A glutamate on one helix of the target, a STAS/SEC14 domain-containing protein from Cytophagales, sets a negative charge just beyond a patch of leucines. The starting design, a 67-residue minibinder, covers this site with its first and third helices.

Target: MKIHNNEWSTRTINNRLSLLYVAAYPATLRLVDEDFINGSYGFLKDLRSHQPRFVLLNLRGFQFTISPEVQDWLVENIFPFMETLKIEKVAIVTSLDALSHLSVEQTIEEDLPTSKITRYFQGETNARRWLLEEETVTV

Starting binder: MSEEERRRAYRRAISAYLLQFAQGLPPEVQRVLRRWAEEGDEESEAAQKVVLRENILELRSRAQAAQ

The two are predicted to dock like this:
Amino acid sequence: MKIHNNEWSTRTINNRLSLLYVAAYPATLRLVDEDFINGSYGFLKDLRSHQPRFVLLNLRGFQFTISPEVQDWLVENIFPFMETLKIEKVAIVTSLDALSHLSVEQTIEEDLPTSKITRYFQGETNARRWLLEEETVTV
Amino acid sequence: MSEEERRRAYRRAISAYLLQFAQGLPPEVQRVLRRWAEEGDEESEAAQKVVLRENILELRSRAQAAQ
């Protein structure tokens, strides 16, 4: 079920799989920090509302470079609330844009609890396999 | 290949790419990028992240100017 859709991103919830899927698009090149911060609040709201166990961030098209100030902001204002939720695994499909990906990696690695449940992939197939491997056995 | 080995290989690749835009940046930024591109050095990883983090927007600007 698509729960958010604009030129920058889509978010899709699959309650049967307990999966939140996020896709980010090349239009994110034109984001400013305020846009990204507002999107992050929306992402956190969807996490709280749907309580997914698994998150797939398809950042292949993501072209925004997260500034150090916004990286610190995420660590202080988003990640602590994510850590109170039941998220078990976060899979990130790496951006084709090296600087966008580096900014994501820097942010994730600033927060040990988040980094411990996060893995990076070159494509969705391996990401989905990793997220769901135990659940196909138990569910 | 372990997740750590994959991450190290990826850091080496993106550092080699970013080195193309590092001319004129502080010598320590260039040394960090060169070391990561060659080895993906783990012993100073935290310090290297700080150096690159401080320069990420400048690298973005230079990469955009090259397109």

Every structure and effect on binding described here is computed, not measured. Each candidate makes substitutions in the template, the best binder so far, and they carry forward only when it becomes the new template.

## Candidate 1

What does F21Y do at a helix 1 position with no steady target contact?

Prediction: It ranks lower, and no reliable binding pose emerges. The contacts do not explain the cost of the added hydroxyl.

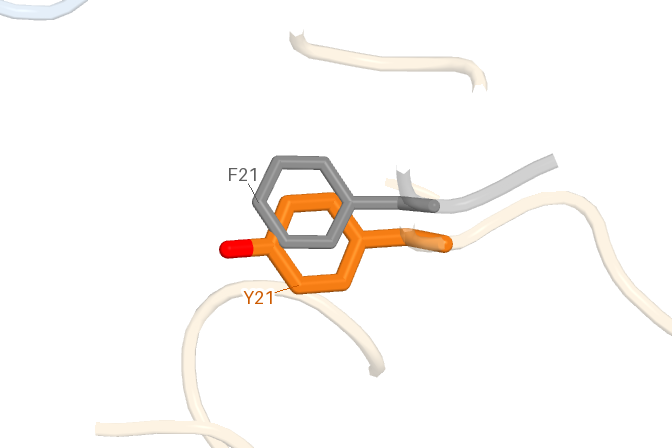
F21Y, old side chain gray and new orange, with no target residue (blue in other close-ups) near enough to draw. Each close-up shows one of several predicted models, with close polar atoms joined by dashes; the text goes by what most predictions agree on, which may be fewer bonds.

## Candidate 2

Binder Leu18 and Arg60 rest against target Leu99, while Glu3 and Gln64 graze target Arg119 and Leu29. What follows from E3A, L18M, R60Y and Q64K?

Prediction: The candidate greatly underperforms in silico and cannot be placed with confidence. Disturbed packing around Leu99 is one possible cause.

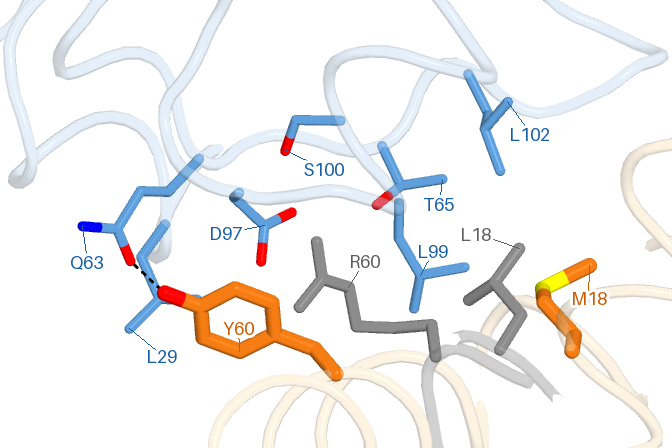
R60Y and L18M, with target Thr65, Leu99 and Leu102.

## Candidate 3

Binder Tyr10 lies against target His101, Arg11 brushes target Glu105, and Ala9 and Trp36 lack steady target partners. How do A9E, Y10R, R11Y and W36F fare?

Prediction: They rank far higher, giving a new template. Arg10 forms a salt bridge with target Glu105 and leans on Tyr120. Tyr11 lies across target Leu102, Glu105 and Glu109, hydrogen bonding to the last.

Elsewhere, binder Leu52 meets target Leu102, and binder Glu45 no longer sits near the like charge of Glu109. Binder Ile14 leaves target Ala98, and Arg53 loses its hydrogen bond to the backbone of target Pro68. The swapped arginine and tyrosine plausibly suit this partly acidic, partly nonpolar helix, although no substitution is tested alone.

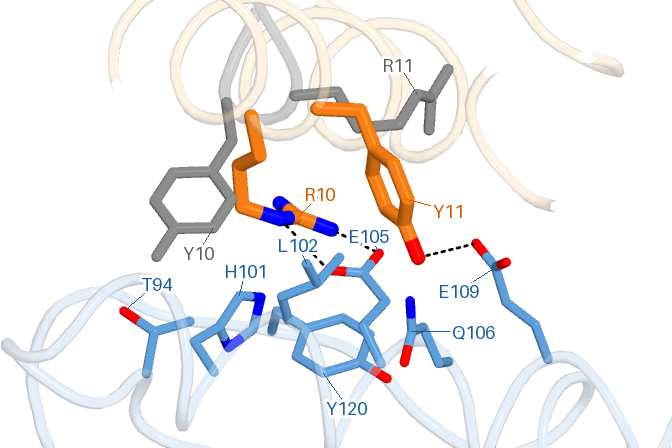
Y10R and R11Y, with target Leu102, Glu105, Glu109 and Tyr120.

## Candidate 4

Binder Tyr17 has no steady target contact in this template. What happens when Y17F removes its hydroxyl?

Prediction: A much weaker binder is expected. Phe17 settles against target Ala98 and Leu99, while binder Arg60 loses target Thr65. The new nonpolar contact may come at the expense of the fit along helix 3.

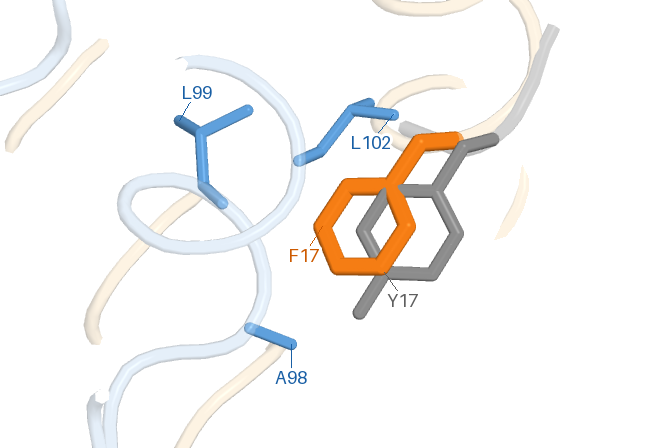
Y17F, with target Ala98, Leu99 and Leu102.

## Candidate 5

Binder Arg10, Tyr11, Leu52 and Arg53 engage target Glu105, Glu109, Leu102 and Asp72, respectively. What comes of R10M, Y11W, L52Y and R53V?

Prediction: The set is predicted to be severely damaging, and no dependable pose remains. Likely contributors are the loss of positive charges facing target acids and crowding by larger rings.

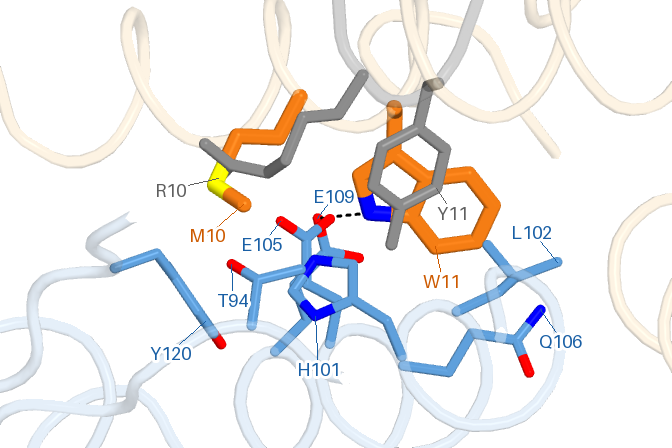
Y11W and R10M, with target Leu102, Glu105, Glu109 and Tyr120.

## Candidate 6

Binder Glu3 and Ala63 skim target Arg119 and Leu99, Leu52 meets target Leu102, and Arg53 bonds with target Gln71 and Asp72. What about E3R, L52M, R53K and A63S?

Prediction: The candidate ranks lower. In a changed pose, Arg3 touches target Asp72 and pairs with Glu76, while the other new residues lack steady contacts. The reversed charge may draw helix 1 toward different acids.

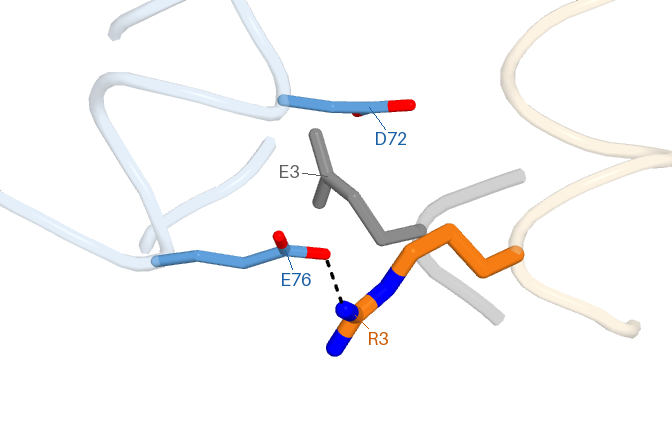
E3R, with target Asp72 and Glu76.

## Candidate 7

Binder Tyr11, Ile14 and Ile56 surround target Leu102, and Arg60 lies along target Thr65 and Leu99. What do Y11Q, I14D, I56W and R60K do?

Prediction: They are predicted to diminish binding sharply, leaving the pose uncertain. Aspartate is probably a poor neighbor for leucine, and tryptophan may not fit where isoleucine sits.

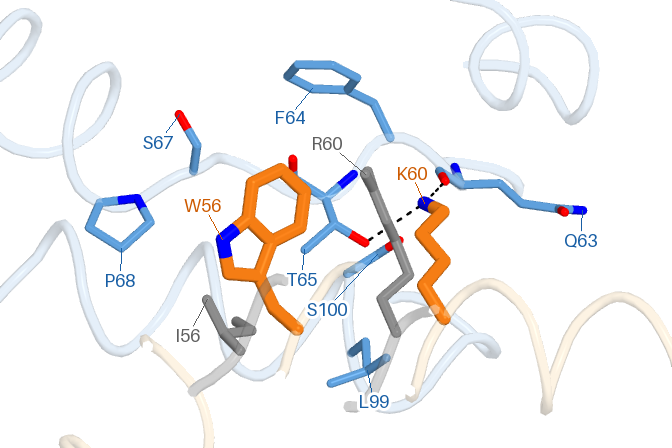
I56W and R60K, with target Thr65, Pro68 and Leu99.

## Candidate 8

Binder Arg7 and Tyr11 bond with target Glu109, Arg53 pairs with target Asp72, and Glu3 just reaches target Arg119. How do E3K, R7Q, Y11V and R53H compare?

Prediction: They rank far lower, with no convincing placement on the target. Both target acids probably lose well-matched partners.

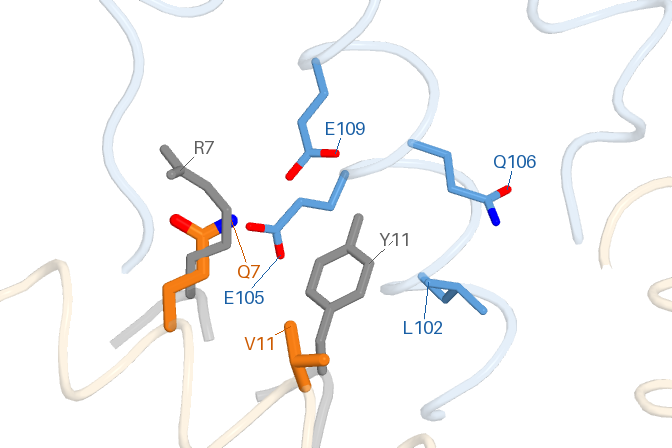
Y11V and R7Q, with target Leu102, Glu105 and Glu109.

## Candidate 9

Binder Arg31, on helix 2, has no steady target partner. Does reversing its charge with R31D matter?

Prediction: The candidate underperforms in silico. The pose changes although Asp31 also makes no steady contact, so the contacts leave the result unexplained.

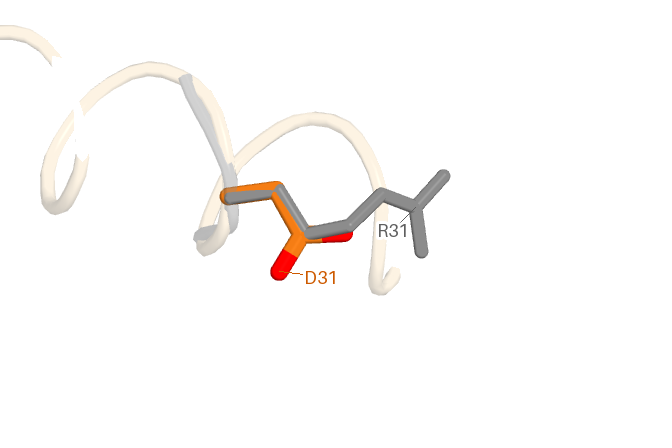
R31D, with no target residue close enough to show.

## Candidate 10

Binder Arg7 and Arg10 pair with target Glu109 and Glu105, while Ile56 and Arg60 share target Thr65. What is the effect of R7K, R10L, I56H and R60M?

Prediction: This is expected to be a far weaker binder, and its pose is unresolved. Leucine cannot form a salt bridge, and histidine may be too polar to replace Ile56.

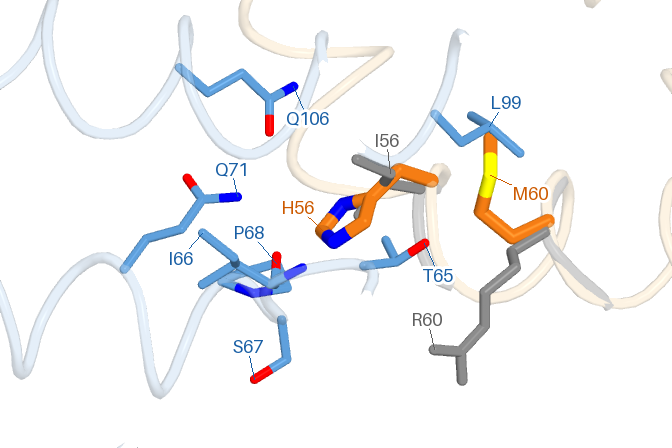
I56H and R60M, with target Thr65, Pro68 and Leu99.

## Candidate 11

Binder Glu3 grazes target Arg119, while Leu18, Lys49 and Leu57 meet target Leu99, Glu109 and Pro68, respectively. Where do E3H, L18F, K49L and L57K lead?

Prediction: The candidate ranks much lower. The binder repositions, with His3 hydrogen bonding to target Asp72 and Phe18 against Leu99. Leu49 and Lys57 lack steady contacts, suggesting that helix 3 needs its charged and nonpolar groups where they were.

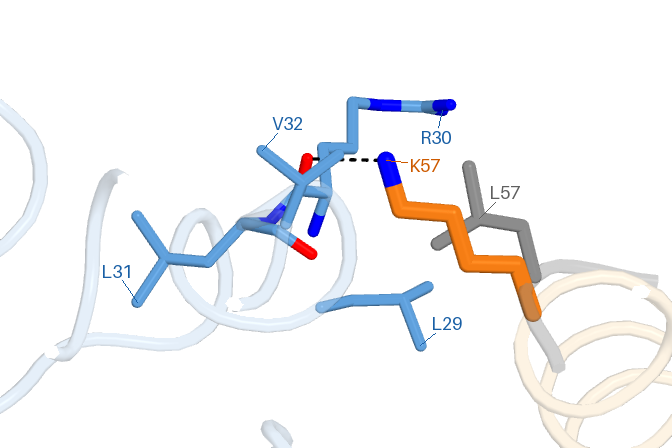
L57K, with target Leu29, Arg30, Leu31 and Val32.

## Candidate 12

Binder Lys49 forms a salt bridge with target Glu109. What does K49V do alone?

Prediction: It is predicted to diminish binding. Val49 has no steady partner, and binder Tyr11 loses its hydrogen bond to Glu109. The lysine may help hold that glutamate in position.

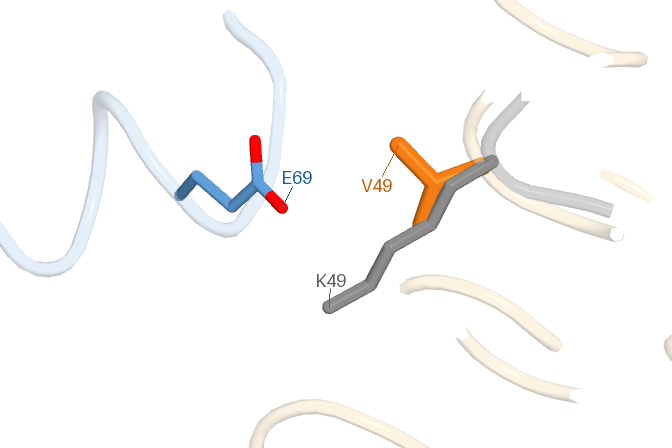
K49V, with target Glu69.

## Candidate 13

Binder Leu18, on helix 1, rests against target Leu99. What happens when L18V shortens it?

Prediction: It is predicted to boost binding greatly, and this becomes the template. Val18 only brushes Leu99, but binder Leu59 now reaches that leucine, and Glu3 gains a salt bridge with target Arg119. The smaller side chain may let both helices seat better.

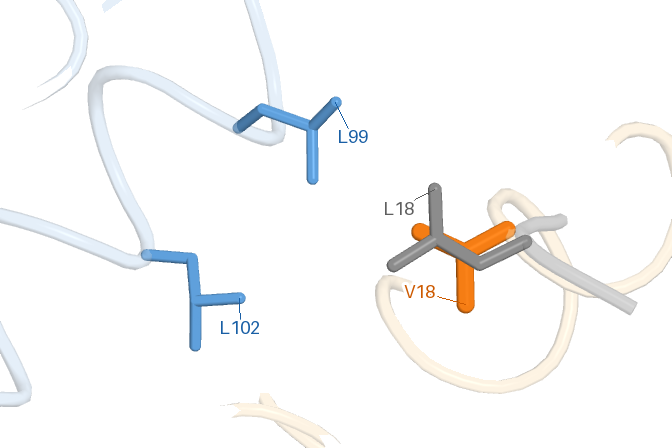
L18V, with target Leu99 and Leu102.

## Candidate 14

Binder Tyr11, Ile14 and Ile56 contact target Leu102, and Leu57 covers target Ser67 and Pro68. How do Y11M, I14T, I56A and L57S fare?

Prediction: They underperform heavily in silico, yielding no trustworthy pose. The smaller side chains probably remove much of the nonpolar center of the interface.

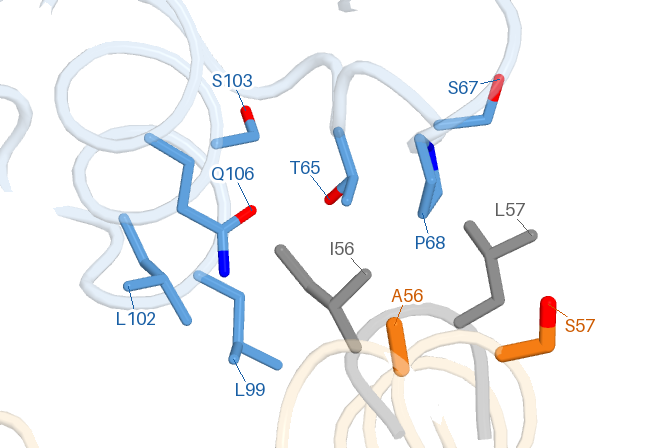
I56A and L57S, with target Thr65, Ser67, Pro68 and Leu102.

## Candidate 15

Binder Arg10 and Lys49 pair with target Glu105 and Glu109, while Tyr17 and Leu52 touch target Ala98 and Leu102. What results from R10V, Y17R, K49F and L52F?

Prediction: The combination is predicted to be highly damaging, and the binder finds no clear seat. Removing charge beside acids while adding it beside a nonpolar patch may be responsible.

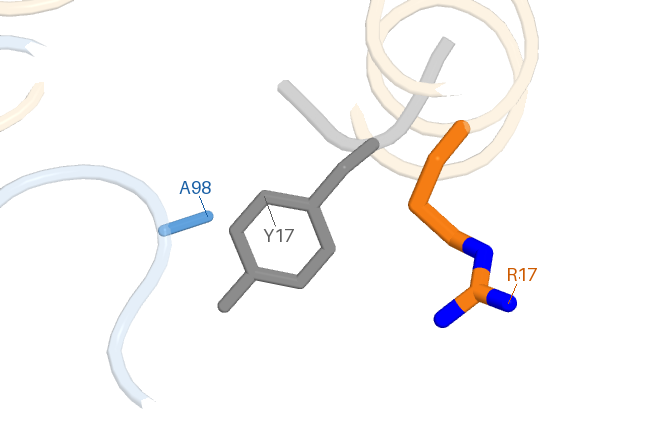
Y17R, with target Ala98.

## Candidate 16

Binder Glu3, Arg7 and Arg10 form salt bridges with target Arg119, Glu109 and Glu105, and Val18 skims target Leu99. What about E3D, R7P, R10M and V18A?

Prediction: The candidate ranks far lower. Asp3 keeps its bridge, but Pro7 only grazes the glutamates, Met10 lies against target His101, and Ala18 loses contact. The missing arginines probably matter, and proline may also distort helix 1.

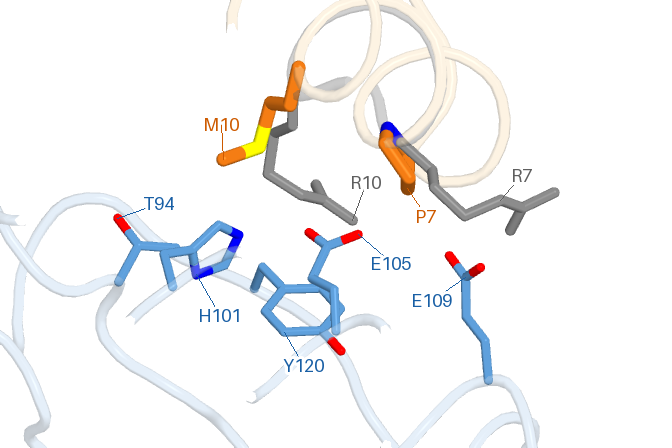
R10M and R7P, with target His101, Glu105 and Glu109.

## Candidate 17

Binder Gln64, near the end of helix 3, lightly touches target Leu29. What does Q64H do?

Prediction: It is predicted to be tolerated, ranking about level, so the template stays. His64 makes similarly faint contact, suggesting a peripheral position.

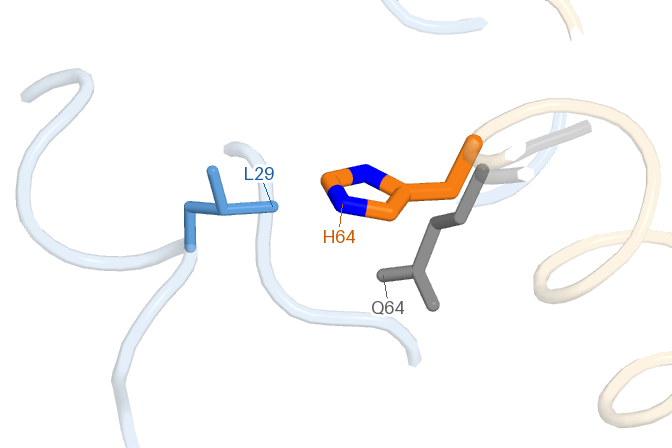
Q64H, with target Leu29.

## Candidate 18

Binder Lys49 still pairs with target Glu109. How does K49I fare?

Prediction: A much weaker binder is expected. The pose changes and Ile49 has no steady contact. As with valine, the lost positive charge is the likely cause.

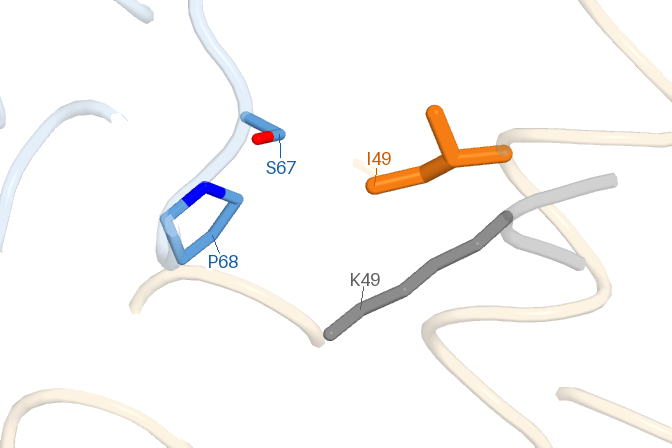
K49I, with target Ser67 and Pro68.

## Candidate 19

What if Q64R puts a charge where binder Gln64 grazes target Leu29?

Prediction: It ranks about the same, and the template is retained. Arg64 has no steady target partner, again suggesting that this position contributes little.

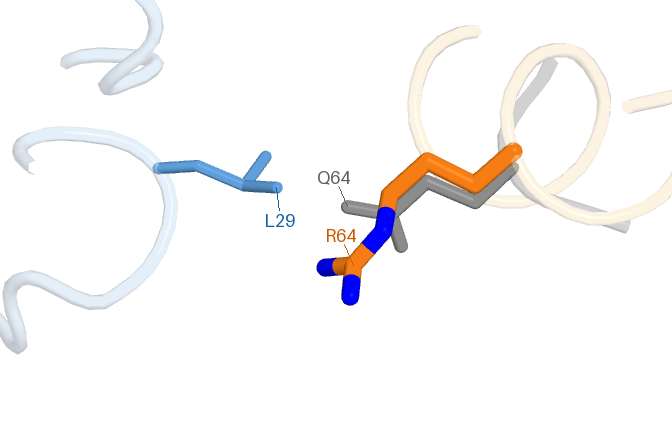
Q64R, with target Leu29.

## What the target wants

The best design is candidate 13, which carries A9E, Y10R, R11Y, L18V and W36F. It far outperforms the start in silico and has a confidently predicted interface.

Final binder: MSEEERRRERYRAISAYVLQFAQGLPPEVQRVLRRFAEEGDEESEAAQKVVLRENILELRSRAQAAQ

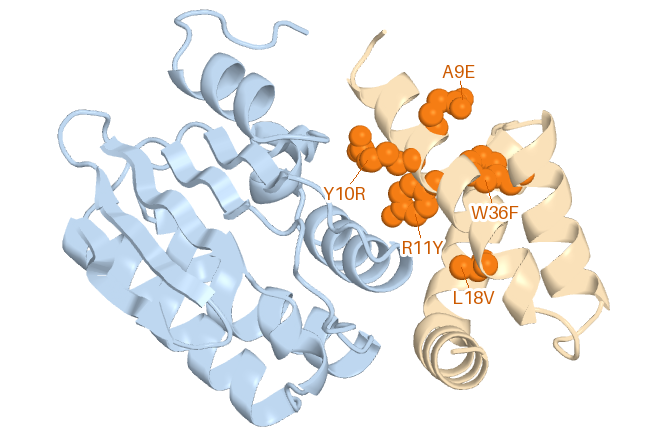
The final complex, target pale blue and binder pale orange, with side chains that differ from the start as orange spheres.

The predictions favor a nonpolar center. Binder Tyr11, Ile14, Leu52 and Ile56 gather around target Leu102, Ile56 and Leu57 cover target Pro68, and Leu59 meets target Leu99. Nearby, they prefer valine to leucine at binder position 18, and tyrosine to phenylalanine at 17.

Around this center they favor complementary charges: binder Arg7 and Lys49, with the Tyr11 hydroxyl, for target Glu109, Arg10 for target Glu105, Arg53 for target Asp72, and Glu3 for target Arg119. Among these, only Lys49 is tested alone, so support for the others is less direct.

The predictions disfavor replacing those positive charges with nonpolar groups, and combinations that shrink, enlarge or add polarity to the side chains around Leu102. Binder position 64 accepts both histidine and arginine, but lack of contact is no guarantee of freedom, since F21Y and R31D both rank lower.